The target is an acylphosphatase from Bacteroidota: MKHLNIIITGKVQGVGFRETTKIIANQMMVTGFVRNEKDGSVYIEAEGENVFLEEFVNWCHEGPDRSRVENVAVSDGEVKNYRNFEILRK

The starting binder is a nanobody (VHH): EVQLVESGGRLVRTGGSLRLSCAASGSISVYGATGWFRQAPGKEREVVALINIYNGRTWHADFVKGRFTISRDNAKNTVYLQMNSLKPEDTAVYYCAATDGVNSKLYWGQGTQVTVSS

The two are predicted to dock like this:
Amino acid sequence: MKHLNIIITGKVQGVGFRETTKIIANQMMVTGFVRNEKDGSVYIEAEGENVFLEEFVNWCHEGPDRSRVENVAVSDGEVKNYRNFEILRK
Amino acid sequence: EVQLVESGGRLVRTGGSLRLSCAASGSISVYGATGWFRQAPGKEREVVALINIYNGRTWHADFVKGRFTISRDNAKNTVYLQMNSLKPEDTAVYYCAATDGVNSKLYWGQGTQVTVSS
Repeated sequence: MKHLNIIITGKVQGVGFRETTKIIANQMMVTGFVRNEKDGSVYIEAEGENVFLEEFVNWCHEGPDRSRVENVAVSDGEVKNYRNFEILRK
Repeated sequence: EVQLVESGGRLVRTGGSLRLSCAASGSISVYGATGWFRQAPGKEREVVALINIYNGRTWHADFVKGRFTISRDNAKNTVYLQMNSLKPEDTAVYYCAATDGVNSKLYWGQGTQVTVSS
């Protein structure tokens, strides 16, 4: 079980990123949340098994079809034991 | 709400086989996943296998090296773990876990004990 903080930049808002992220997280048993940031980035906290978090981050580099991901910044954090994966809207 | 019930854990000899079952009650979305985890005494829980319910894709941990196979019976809403060539190191409580795909909540079963004797 690990905790990742993820910042995704590019054409990543208004393209279904948060909704698709929730689907992918469910498929990889990743918990946490995703939200849009005021600077145009997408912020994610993701918790799960290391191997599934690696797949999840790989997906973040691709994003949904309407997106153009320019950068994915990842850092480790303390496990908070999230019980689900939520879309946070402001 | 989803409930998960594991069954099939028992004592077997080294080299033996078991099949674990995870029966789900309630609504499980096709966008979810089901997995098997295990926890041996004094160790952290570790992932054994995962099946993506939507596309049927599977993943298995390296330490099972093709000895274990996760599978699903779509008609019965049941996920299996076929465990072959069992070793004493496989002794653990085995847990089923699933996401419901709708609420994105992670559900856990109660566990089933597998004991592999030398």

The site spans the target's helix residues K22, I23, N26, Q27, V51 and F52, loop residues M29, T31, E49, R83 and N84, and strand residue F85. Numbering is sequential along each chain, not by an antibody scheme, and residues belong to the binder unless assigned to the target. All structures and binding changes here are computed predictions, not measurements. Each mutant is compared with the template, the best design so far.

Say we engineer Y31W and L106F into the binder. Y31 in CDR1 grazes target I23, N26 and Q27, while L106 in CDR3 rests on target M29 and T31 and pairs backbones with target R83. Gain, loss, or no real change?

A large predicted loss, with no reliable pose. The larger rings may crowd the interface, but neither can be blamed alone.

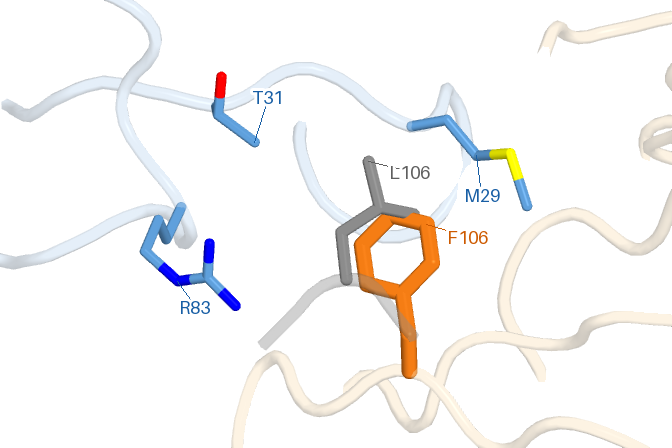
L106F is shown by target M29, T31 and R83, with the old side chain gray, the new one orange and target residues blue. The close-ups each come from a single predicted structure, whose polar contacts are dashed; the text follows the consensus of the predictions, so the two can differ.

Would ordering L50N with A97L give me a better binder? L50 in CDR2 lies against target M29 and F52, and A97 in CDR3 also meets that methionine.

No, a far worse one is predicted, and its placement is uncertain. Asparagine probably suits this greasy patch poorly, and leucine may overfill the alanine's space.

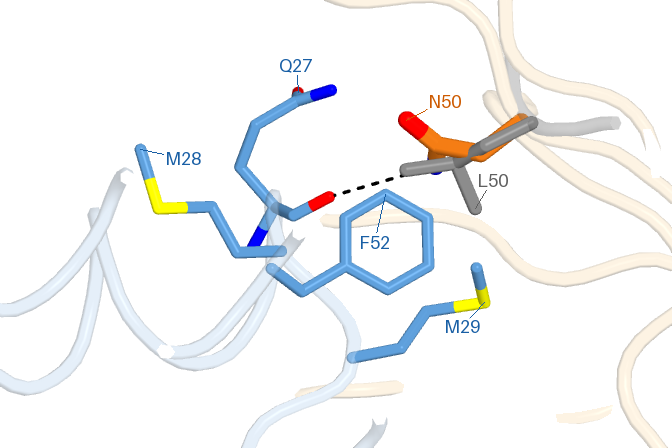
L50N is shown with target Q27, M28, M29 and F52.

N52 in CDR2 leans on target Q27. S104 in CDR3 touches target K22 and F85, hydrogen-bonding to target N26 and the F85 backbone. Claim: N52S with S104D beats the template. Agree or disagree?

Disagree; it is predicted to bind much worse, and no convincing complex emerges. Serine may fall short of the glutamine, or partly burying aspartate's charge may be costly.

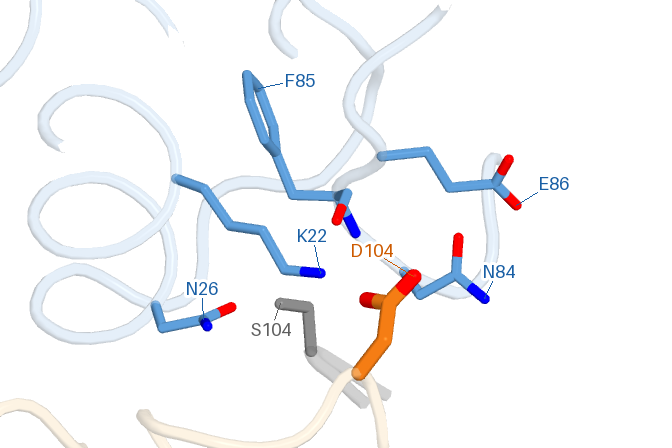
S104D appears among target K22, N26, N84, F85 and E86.

Suppose we make Y31I and L106K, replacing the tyrosine that skims the target helix and the leucine on target M29 and T31. Gain, loss, or no real change?

A large computed loss, without a dependable pose. Lysine puts a charge where leucine makes nonpolar contact, a plausible cost, though Y31I may contribute.

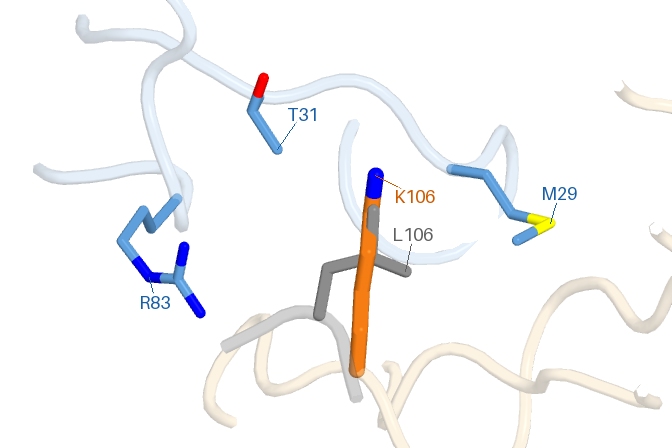
L106K is drawn beside target M29, T31 and R83.

Y54 in CDR2 only brushes target Q27. Would ordering Y54L give me a better binder?

No, the prediction is much worse, and the binder finds no clear placement. So light a contact does not explain so large a drop.

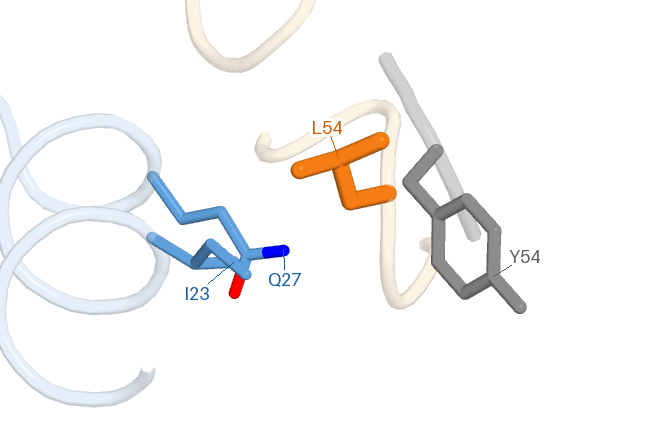
Y54L is laid onto the earlier design's pose, near target I23 and Q27.

S104 and L106 pair backbones with target F85 and R83, respectively. Claim: S104G with L106K improves on the template. Agree or disagree?

Disagree; modelled binding is far weaker, with no trustworthy pose. Glycine may loosen this stretch of CDR3, and lysine may again sit badly by target M29.

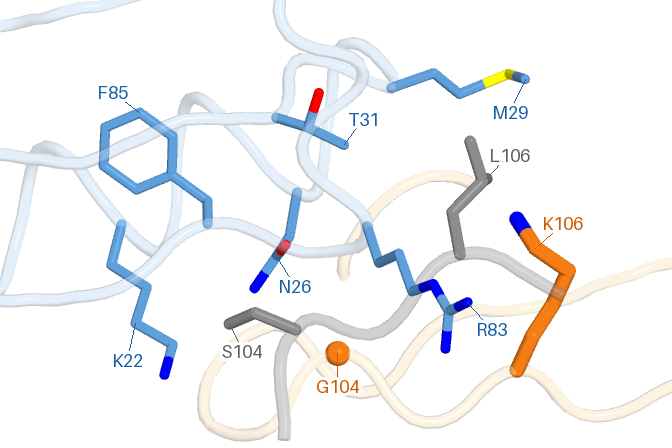
S104G and L106K are shown with target K22, N26, M29, T31, R83 and F85.

Say we introduce L50M, changing the leucine that lies on target M29 and F52. Gain, loss, or no real change?

A large predicted gain, and this mutant becomes the template. M50 keeps both contacts and N52 gains a hydrogen bond to target Q27, while A97 and L106 ease away from target M29. Methionine is still hydrophobic but unbranched and flexible, which may let the surrounding interface settle better.

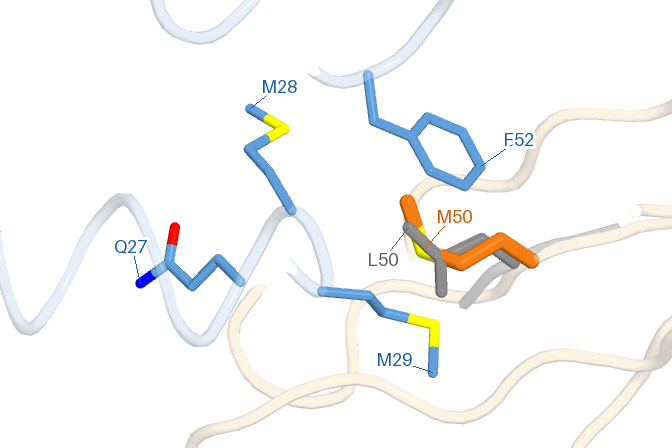
L50M appears with target Q27, M28, M29 and F52.

Would ordering Y31S with W59V give me a better binder? Y31 now grazes only target Q27, while W59 in CDR2 covers target V51 and F52.

No, a much worse one is expected. V59 still reaches both partners, but S31 has no stable contact and S104 loses its packing against target K22. Valine probably covers less hydrophobic surface than tryptophan, although its effect is not isolated.

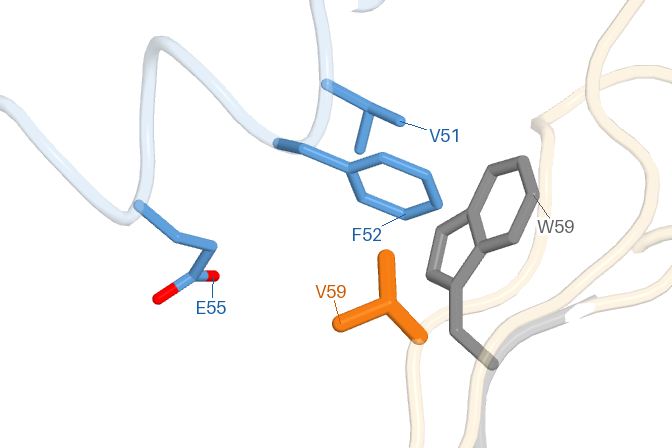
W59V is drawn with target V51, F52 and E55.

In CDR1, Y31 lightly touches target Q27, as T34 does target M29. Claim: Y31L with T34V is the better binder. Agree or disagree?

Agree, it is predicted to bind better, and both mutations join the template. L31 makes no lasting target contact and V34 still only skims target M29, so the contacts do not explain the gain. An effect on the shape of CDR1 is possible.

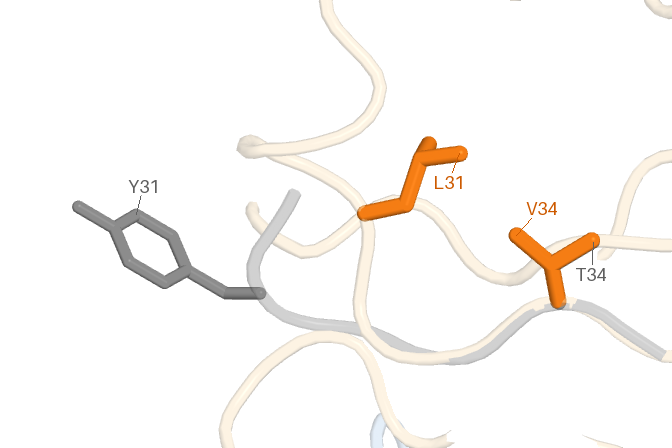
Y31L and T34V are shown with the old binder laid onto the new pose and no target residue close enough to draw.

Say we combine G32T and S104D. G32 in CDR1 brushes target N26 and Q27, and S104 engages target K22, N26 and F85. Gain, loss, or no real change?

A large modelled loss, leaving the pose unresolved. Aspartate at 104 is again suspect, but a branched threonine could also distort CDR1.

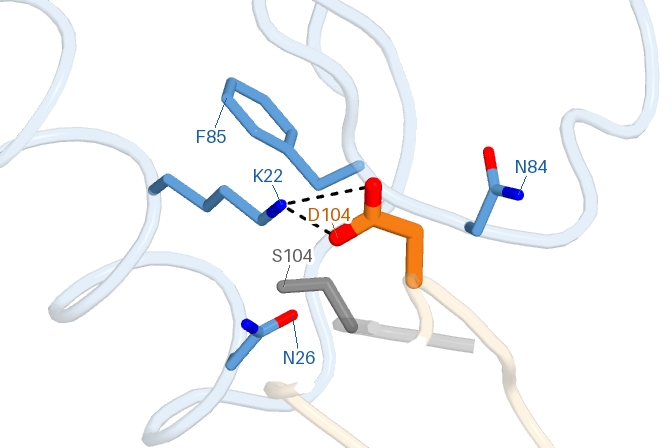
S104D is shown beside target K22, N26, N84 and F85.

Would G32A with N52A be a better binder to order? G32 sits at the edge of target N26 and Q27, and N52 both packs against and hydrogen-bonds to that glutamine.

No, it is predicted to be far worse. A32 gains packing against target N26, but A52 has no consistent contact. Losing the amide's hydrogen bond probably hurts, and replacing glycine may add strain.

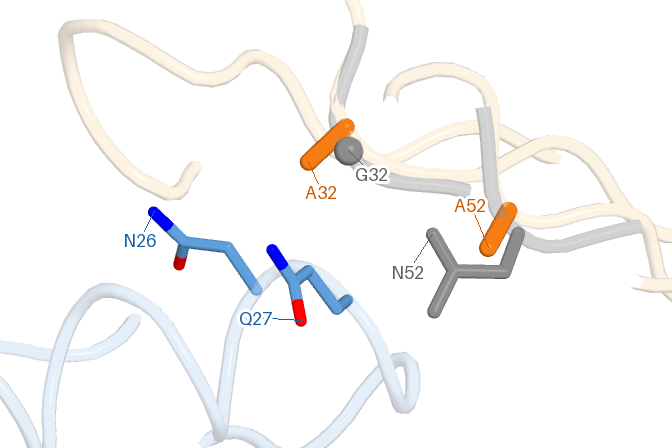
G32A and N52A appear with target N26 and Q27.

Claim: S104R alone, replacing the serine that contacts target K22, N26 and F85, beats the template. Agree or disagree?

Disagree; computed binding is much worse, with no credible placement. A charged group may be hard to accommodate here, particularly a positive one near target K22.

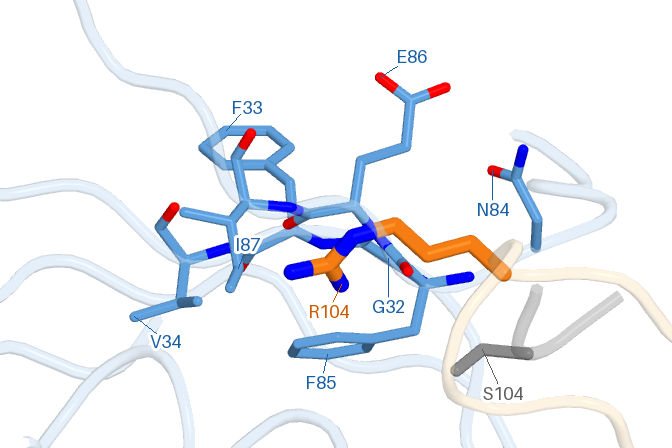
S104R is laid onto the earlier design's pose, among target G32, F33, V34 and N84 through I87.

Suppose we pair N52A with K105I. N52 hydrogen-bonds to target Q27, while K105 in CDR3 just reaches target R83 and N84. Gain, loss, or no real change?

A predicted loss. I105 keeps the same faint contacts, whereas A52 merely grazes target Q27. The missing hydrogen bond is the likelier cause, although N52A is not tested alone.

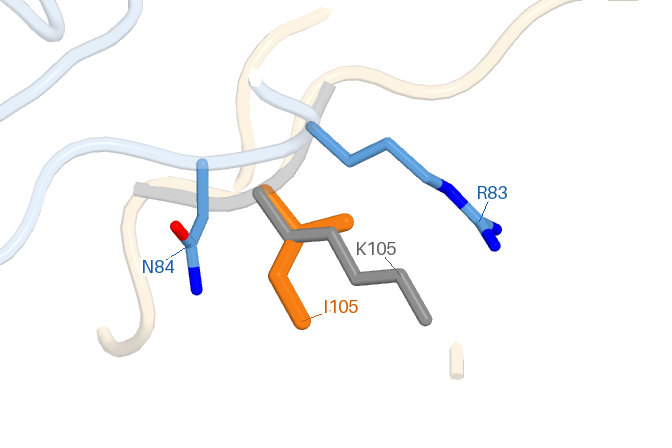
K105I is drawn beside target R83 and N84.

Would ordering S104K, at the serine lying against target K22 and F85, give me a better binder?

No, a far worse one is predicted, with no settled pose. Lysine fares like arginine, supporting the inference that charge is unwelcome at this position.

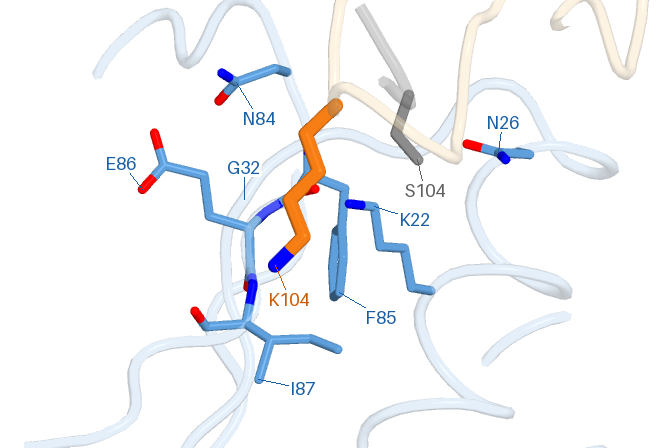
S104K is laid onto the earlier design's pose, near target K22, N26, G32 and N84 through I87.

In CDR3, A97 now only skims target M29, while T99 rests against target N26 and M29 and hydrogen-bonds to the N26 backbone. Claim: A97F with T99Y is a better binder than the template. Agree or disagree?

Disagree; it is predicted to bind far worse, and its position on the target is uncertain. There is probably too little room for aromatic rings in place of these small side chains, though either mutation could be responsible.

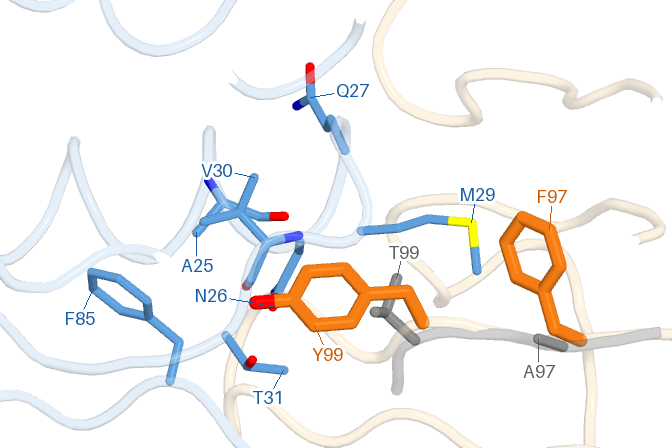
T99Y and A97F are laid onto the earlier design's pose, near target A25 through Q27, M29 through T31, and F85.

Say we engineer G101A and S104F into CDR3. The G101 backbone and S104 both hydrogen-bond to target N26, and S104 also meets target K22 and F85. Gain, loss, or no real change?

A predicted gain, and both mutations enter the template. F104 lies against target K22 and N26 and keeps the backbone bond to target F85. A101 only brushes target N26, which gains a hydrogen bond from T99. An uncharged ring may suit the hydrocarbon stem of the target's lysine, though the credit cannot be divided between the mutations.

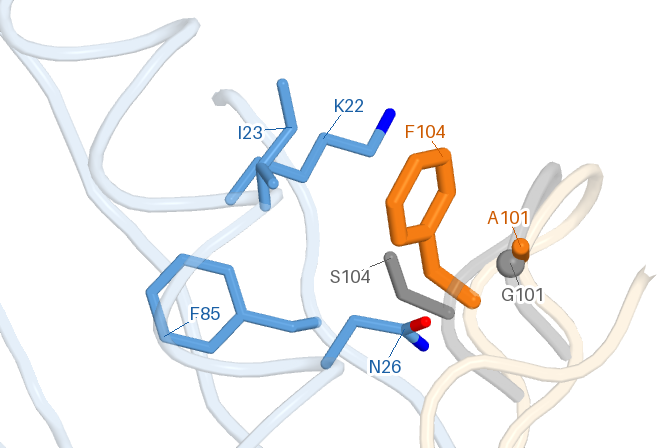
S104F and G101A are shown with target K22, I23, N26 and F85.

Would ordering G35F with N103H give me a better binder? G35 in CDR1 just reaches target M29, and N103 in CDR3 grazes target N84.

No, a far worse one is expected, without a reliable pose. A ring in place of glycine may collide with the target around M29, but N103H cannot be ruled out.

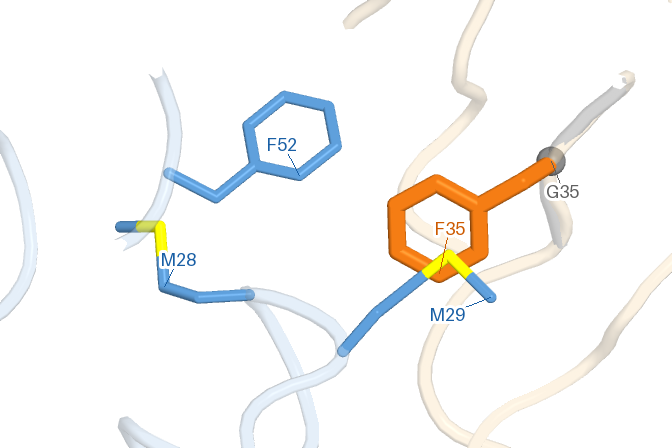
G35F is laid onto the earlier design's pose, beside target M28, M29 and F52.

The best design overall carries Y31L, T34V, L50M, G101A and S104F, has a confidently modelled interface, and is predicted to bind far better than the start: EVQLVESGGRLVRTGGSLRLSCAASGSISVLGAVGWFRQAPGKEREVVAMINIYNGRTWHADFVKGRFTISRDNAKNTVYLQMNSLKPEDTAVYYCAATDAVNFKLYWGQGTQVTVSS

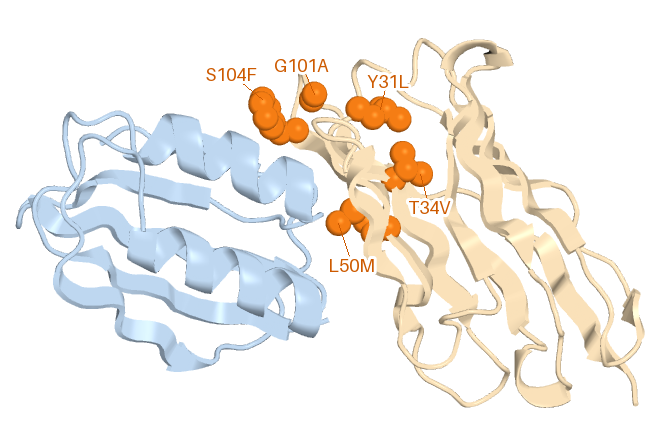
The whole final complex is shown with the target pale blue, the binder pale orange and the side chains that differ from the start as orange spheres.

What does this target want from a binder?

The predictions favor hydrophobic cover for target M29, V51 and F52, supplied by A33, F37, V47, M50 and W59. Flexible methionine at 50 is the only gain traced to a single mutation, and a large aromatic seems preferable at 59. Target N26 and Q27 appear to want compact hydrogen-bonding partners, T99 and N52, with tyrosine kept at 54, where it ends up against target I23 and Q27. In CDR3, F104 and L106 pair backbones with target F85 and R83 while laying uncharged side chains on target K22 and T31.

The predictions argue against charge at 104 and leucine at 54. Less certainly, since these mutations come in pairs, they also disfavor lysine or phenylalanine at 106, a polar residue at 50, smaller side chains at 52 and 59, and added bulk at 32, 35, 97 and 99.